The target is large ribosomal subunit protein eL31 from an unclassified Candidatus Micrarchaeota archaeon.

Target sequence: MERVYTFNLREAYKKPYYKRANYAVRLLRKLVVRHLKSEDVKIDPALAEFVRASGQPKPRVKVKAAKFEGGTVKVQLA

Starting nanobody, numbered sequentially: QVKLQESGGGLVQPGGSLRLSCASSVPVSSINLMGWYRQAPGKQRELVAGITGAGDTAYADSVKGRFTISRDDAKNTVFLQMNSLTTEDTAVYYCNAHLWENSGWHQYWGQGTQVTVSS

All structures and binding changes described here are computational predictions, not experimental observations.

## Candidate 1: L33M and S103N

In the starting binder, Leu33 of CDR1 rests against target Leu77, and Ser103 of CDR3 grazes target Lys42. Once L33M and S103N are introduced, the nanobody is predicted to bind more tightly, and this candidate becomes the template. Met33 reaches target Ala46 as well as Leu77, while Asn103 hydrogen-bonds to target Thr72 and, through its backbone, Lys42. Either the longer nonpolar side chain or the added hydrogen bonds could be responsible.

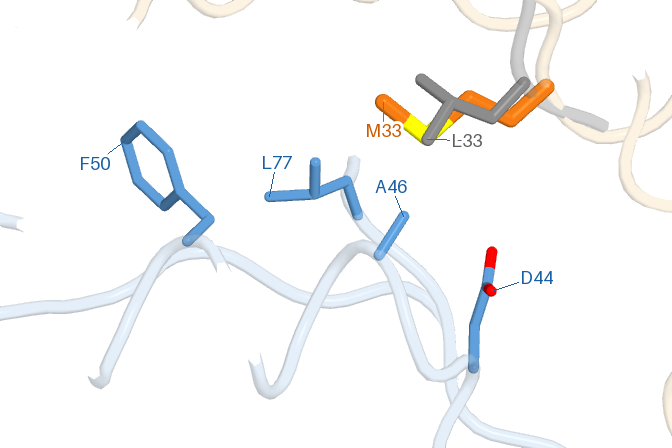
L33M, with the old side chain gray, the new one orange, and target Asp44, Ala46, Phe50 and Leu77 blue. Each close-up shows one of several predicted models, with close polar atoms joined by dashes; the description keeps to bonds found in a majority of the models.

## Candidate 2: Y59S and H98M

Binder Tyr59, in CDR2, brushes target Phe50. His98, in CDR3, hydrogen-bonds to target Asp44 and lies against Pro45 and Ala46. Computationally, the binder carrying Y59S and H98M compares very unfavorably with the template. No reliable binding mode emerges. Methionine cannot replace histidine's hydrogen bond, which may contribute.

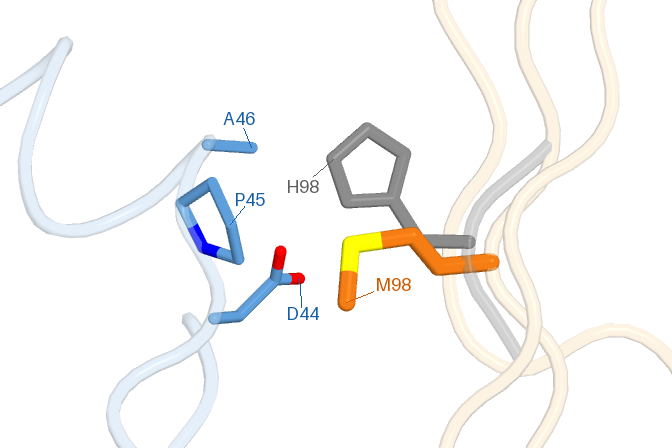
H98M laid onto the template's pose, beside target Asp44, Pro45 and Ala46.

## Candidate 3: S29F, M33L, G53S and Q107S

Binder Met33 spans target Ala46 and Leu77, Gln107 skims target Pro45, and Ser29 and Gly53 have no steady partners. Together, the four substitutions are likely detrimental to binding. Leu33 retains only Leu77, and the other three new residues make no lasting contact. Leucine's shorter reach is a plausible cause, though it is not isolated.

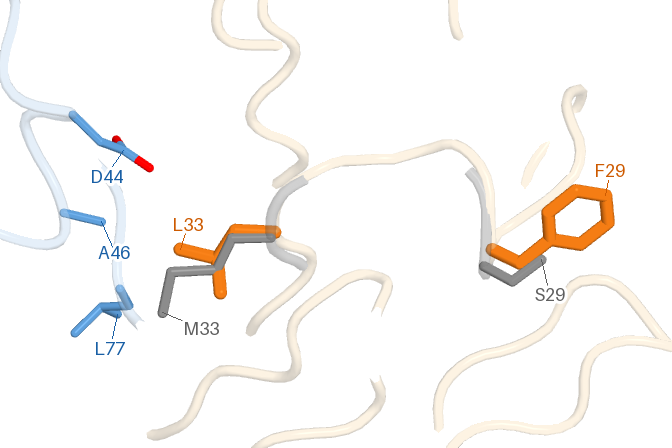
M33L and S29F, with target Asp44, Ala46 and Leu77.

## Candidate 4: Y59V and W100Y

Binder Tyr59 sits at the edge of target Phe50, while Trp100 of CDR3 covers target Lys42, Phe68, Thr72 and Lys74. With Y59V and W100Y in place, predicted binding becomes much weaker. The binder shifts, leaving Tyr100 against target Gln76 alone and Val59 just reaching target Ala53 and Ser54. New contacts form elsewhere, but apparently do not offset the lost aromatic packing and the broken hydrogen bond from binder His98 to target Asp44.

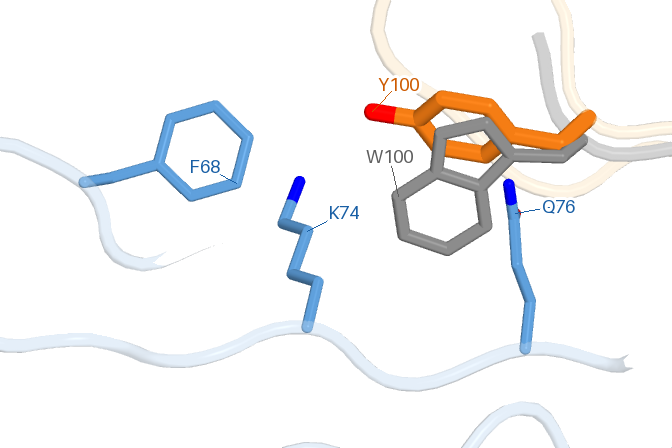
W100Y near target Phe68, Lys74 and Gln76, with the template laid onto the candidate's pose.

## Candidate 5: M33L, A58V, W100F and W105F

Binder Met33 contacts target Ala46 and Leu77, Ala58 meets target Phe50, and Trp100 covers the patch around target Phe68. Binder Trp105 hydrogen-bonds to the target's Lys42 backbone and lies across residues 42 to 45, Lys74 and Gln76. In the model, this candidate binds far less favorably than the template.

The pose moves. Val58 adds target Ala53, but Leu33 loses Leu77, Phe100 meets only Lys74 and Gln76, and Phe105, lacking an indole NH, keeps only its packing along residues 42 to 45. Binder His98 also loses its hydrogen bond. Shrinking both tryptophans together may remove too much contact.

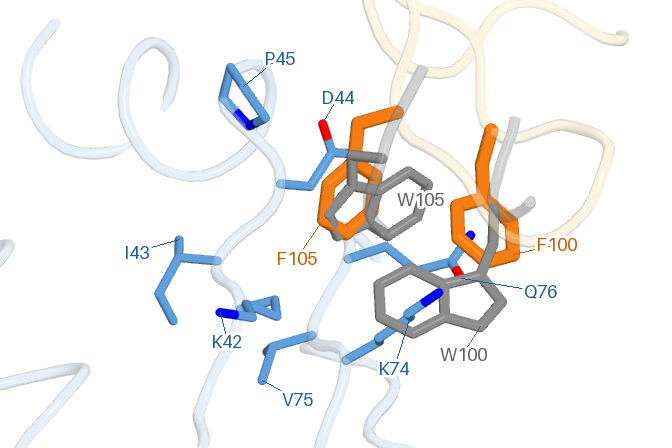
W105F and W100F, with target Lys42, Asp44, Pro45, Lys74 and Gln76.

## Candidate 6: N32T and Y59S

Binder Asn32, in CDR1, lightly touches target Lys74 and Gln76, as Tyr59 does target Phe50. N32T with Y59S is expected to hinder binding. Thr32 grazes only Gln76, Ser59 still brushes Phe50, and binder Thr52 leaves target Leu77. These peripheral residues may help position their neighbors.

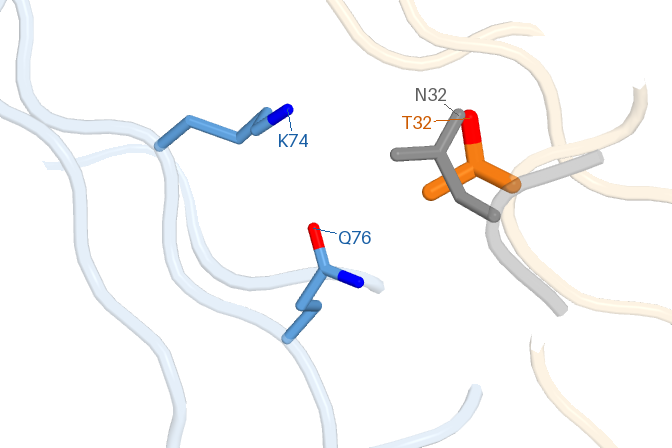
N32T beside target Lys74 and Gln76.

## Candidate 7: A54V and N103G

Binder Ala54, in CDR2, skims target Lys64, and Asn103 hydrogen-bonds to target Lys42 and Thr72. Once A54V and N103G are made, the nanobody becomes a weaker binder in the prediction. Val54 gains nothing, and Gly103 loses both hydrogen bonds, which probably matters in this pose.

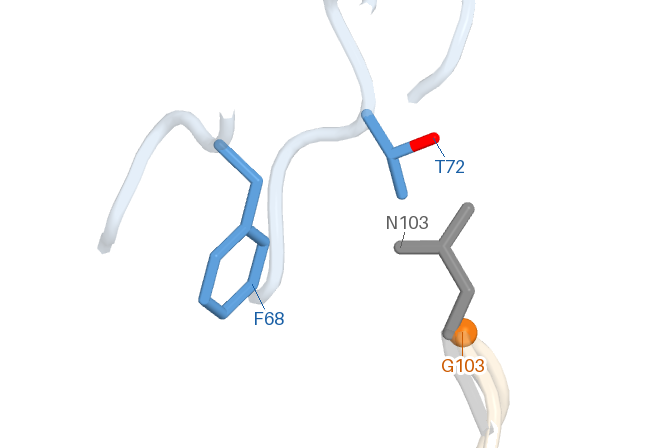
N103G near target Phe68 and Thr72.

## Candidate 8: N32Y and Y59S

Binder Asn32 borders target Lys74 and Gln76, and Tyr59 borders target Phe50. Computationally, the binder carrying N32Y and Y59S fares far worse than the template and has no well-defined pose. Because Ser59 allowed a pose alongside Thr32, the bulk of Tyr32 is the likelier obstacle.

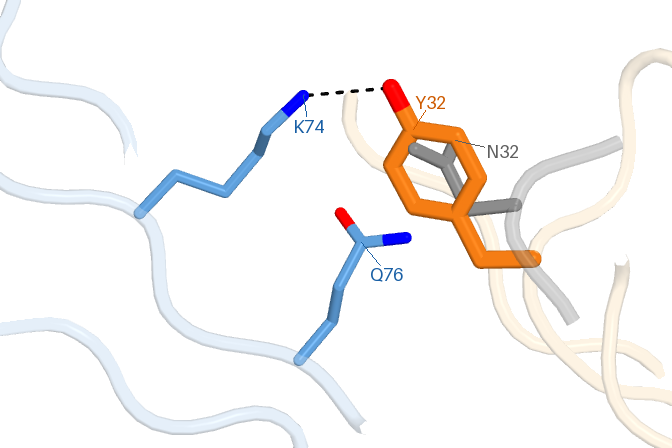
N32Y beside target Lys74 and Gln76.

## Candidate 9: H98I and N103G

Binder His98 hydrogen-bonds to target Asp44, and Asn103 to target Lys42 and Thr72. H98I with N103G is likely very detrimental to binding. The model cannot place this binder confidently. Gly103 permitted a pose earlier, so suspicion falls on isoleucine, which, like methionine, offers the target's carboxylate no partner.

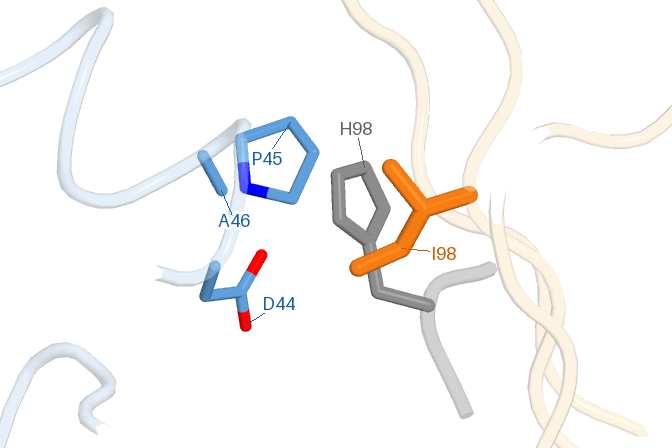
H98I beside target Asp44, Pro45 and Ala46.

## Candidate 10: N32D and M33L

Binder Asn32 lies near target Lys74 and Gln76, while Met33 contacts target Ala46 and Leu77. With N32D and M33L introduced, predicted binding weakens greatly, and no dependable pose remains. Leu33 has allowed poses before, suggesting that a negative charge suits position 32 poorly despite the nearby lysine.

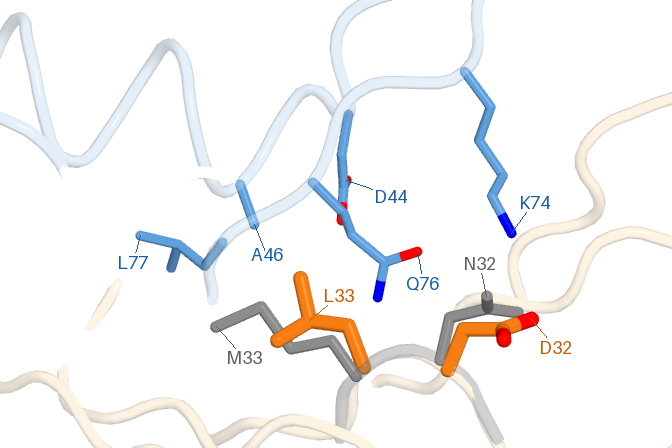
M33L and N32D laid onto the template's pose, with target Ala46, Lys74, Gln76 and Leu77.

## Candidate 11: T52S, W100F, N103G and G104D

Binder Thr52 rests on target Leu77, Trp100 covers target Lys42, Phe68, Thr72 and Lys74, Asn103 hydrogen-bonds to Lys42 and Thr72, and Gly104 has no steady contact. Computationally, this candidate binds more favorably than the template, and replaces it.

The binder settles differently. Phe100 lies across target Ala66, Phe68, Lys74 and Gln76. Target Lys74 also gains a salt bridge from Asp104 and a hydrogen bond from the Gly103 backbone, while Ser52 keeps Leu77. Elsewhere, binder Asn32 hydrogen-bonds to the Leu77 backbone, Tyr37 bonds to target Glu49, and Met33 reaches target Phe50. Binder Asp56 leaves target Ala78, and binder Lys64 escapes the like charge of target Lys58. Phe100 and Gly103 both appeared in poorer candidates, so the benefit probably depends on the combination.

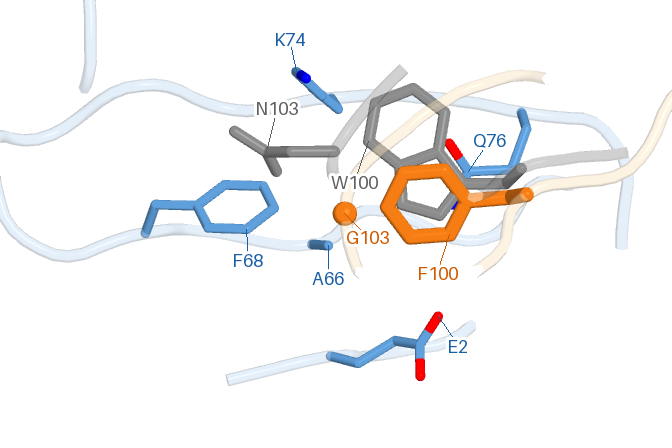
W100F and N103G near target Ala66, Phe68, Lys74 and Gln76, with the earlier binder laid onto the candidate's pose.

## Candidate 12: T57P and F100W

Binder Thr57, in CDR2, hydrogen-bonds to target Lys58 through both backbone and side chain, and Phe100 spans target Ala66, Phe68, Lys74 and Gln76. T57P with F100W is predicted to be strongly detrimental to binding. Pro57 keeps only the backbone bond, Trp100 misses Ala66, and binder Trp105 loses a hydrogen bond to Gln76. The missing hydroxyl or a poorer fit of the larger ring could be responsible.

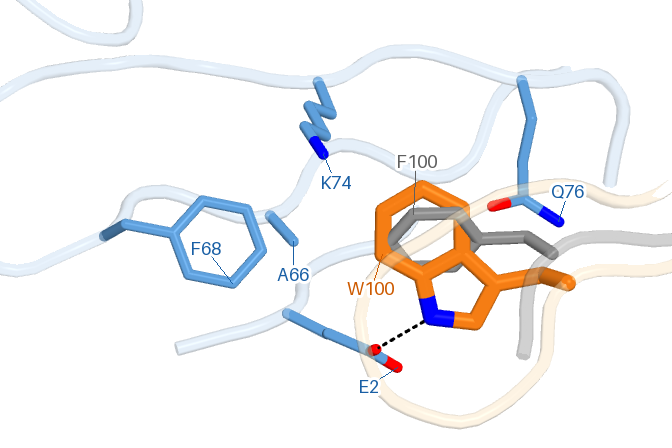
F100W with target Ala66, Phe68, Lys74 and Gln76.

## Candidate 13: G50E and G53F

In CDR2, binder Gly50 grazes target Phe50, and Gly53 grazes target Ala78. Once G50E and G53F are introduced, the nanobody is modelled as a much weaker binder, without a settled pose. Where even glycine touches the target, there is probably little room for large side chains.

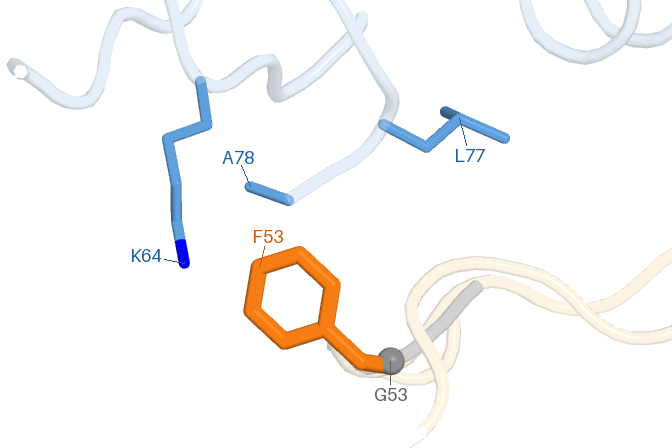
G53F laid onto the template's pose, near target Lys64, Leu77 and Ala78.

## Candidate 14: S29F and Q107S

Neither Ser29 in the binder's CDR1 nor Gln107 in its CDR3 steadily touches the target. Computationally, the binder carrying S29F and Q107S compares favorably with the template, and takes its place. The new residues make no steady contact either, although framework Asp61 and Lys64 gain hydrogen bonds to target Ser54. Any effect is presumably indirect. Both substitutions also appeared in candidate 3, on another template and with other companions, so context seems to matter.

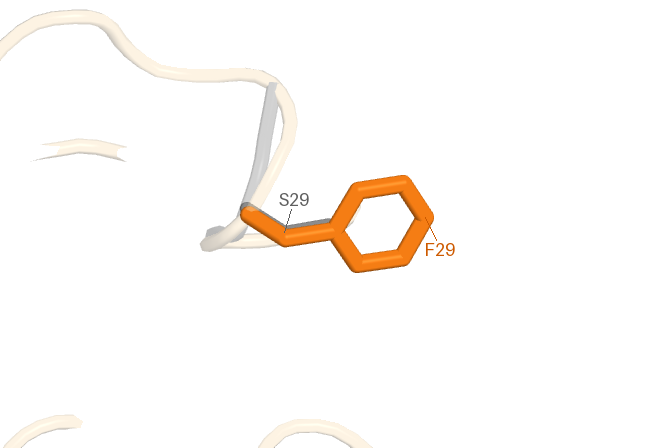
S29F, with no target residue close enough to draw.

## Candidate 15: G53L and A58I

Binder Gly53 skims target Ala78, and Ala58 rests against target Phe50. G53L with A58I is likely very harmful to binding. No convincing pose is found. Both substitutions add bulk, again suggesting that CDR2 has little space to spare.

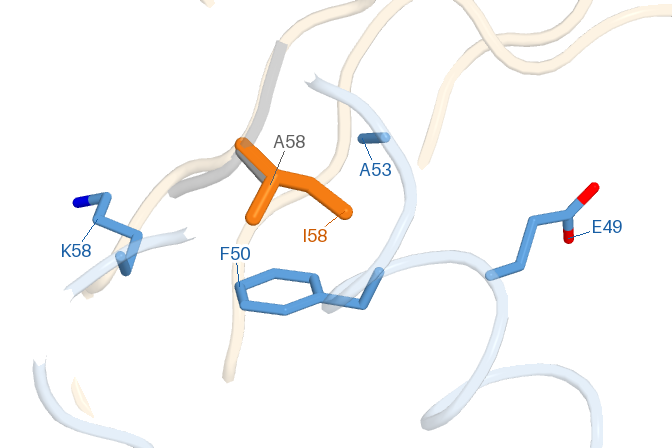
A58I laid onto the template's pose, near target Glu49, Phe50, Ala53 and Lys58.

## Candidate 16: F100Y and D104N

Binder Phe100 covers target Ala66, Phe68, Lys74 and Gln76, and Asp104 pairs with Lys74. With F100Y and D104N in place, predicted binding is neither appreciably tighter nor weaker, and the template stays. Tyr100 keeps only Lys74 and Gln76, and neutral Asn104 loses the salt bridge. A new hydrogen bond from binder Ser52 to the target's Ala78 backbone may compensate. The salt bridge appears dispensable here.

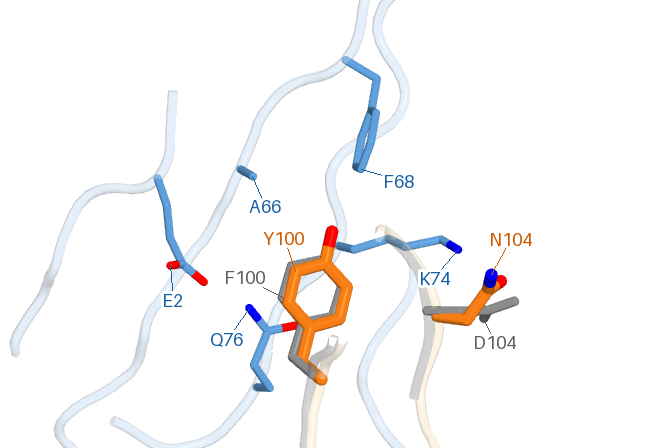
F100Y and D104N, with target Ala66, Phe68, Lys74 and Gln76.

## Candidate 17: S52D and Y59T

Binder Ser52 contacts target Leu77, and Tyr59 brushes target Ala53 and Ser54. Computationally, the binder carrying S52D and Y59T binds far less favorably than the template. Thr59 keeps those light contacts, but Asp52 lies against target Phe50 and Leu77, and the backbone hydrogen bond between binder Ala54 and target Ala78 disappears. Placing a carboxylate against nonpolar side chains is probably costly.

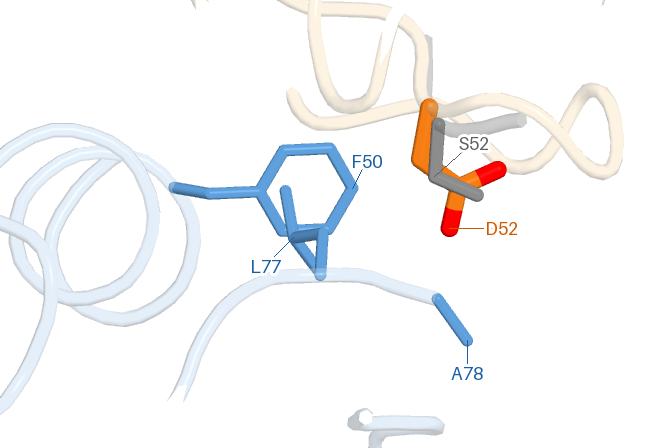
S52D with target Phe50, Leu77 and Ala78.

## What the predictions favor

Candidate 14 is the best overall, with a confidently modelled interface and far better predicted binding than the start. It carries S29F, L33M, T52S, W100F, S103G, G104D and Q107S.

Final sequence: QVKLQESGGGLVQPGGSLRLSCASSVPVFSINMMGWYRQAPGKQRELVAGISGAGDTAYADSVKGRFTISRDDAKNTVFLQMNSLTTEDTAVYYCNAHLFENGDWHSYWGQGTQVTVSS

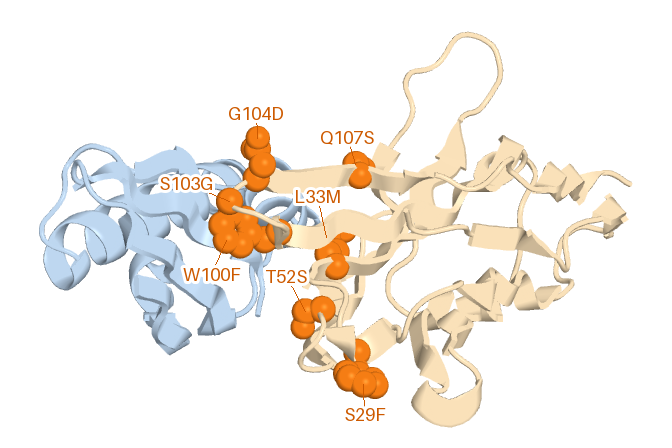
The final complex, with the target pale blue, the binder pale orange and the substituted side chains as orange spheres.

The predictions favor a flexible nonpolar methionine at binder position 33, spanning target Ala46, Phe50 and Leu77. They favor small residues at binder positions 50, 52, 53 and 58, apparently letting CDR2 approach closely enough to hydrogen-bond with target Lys58 and Ala78. Binder Asn32 and Tyr37 supply hydrogen bonds to the target's Leu77 backbone and Glu49.

In CDR3, the preferred arrangement has His98 bonding to target Asp44, Phe100 on the patch around target Phe68, and Trp105 across target residues 42 to 45. Binder Gly103 and Asp104 engage target Lys74, although the charge seems optional.

The predictions discourage nonpolar replacements for binder His98, bulk at position 32 or in the tight parts of CDR2, and aspartate at 32 or 52. Every candidate replacing binder Tyr59 also fares worse, despite its slight contacts. Since no substitution is tested alone, these preferences are inferences from combinations.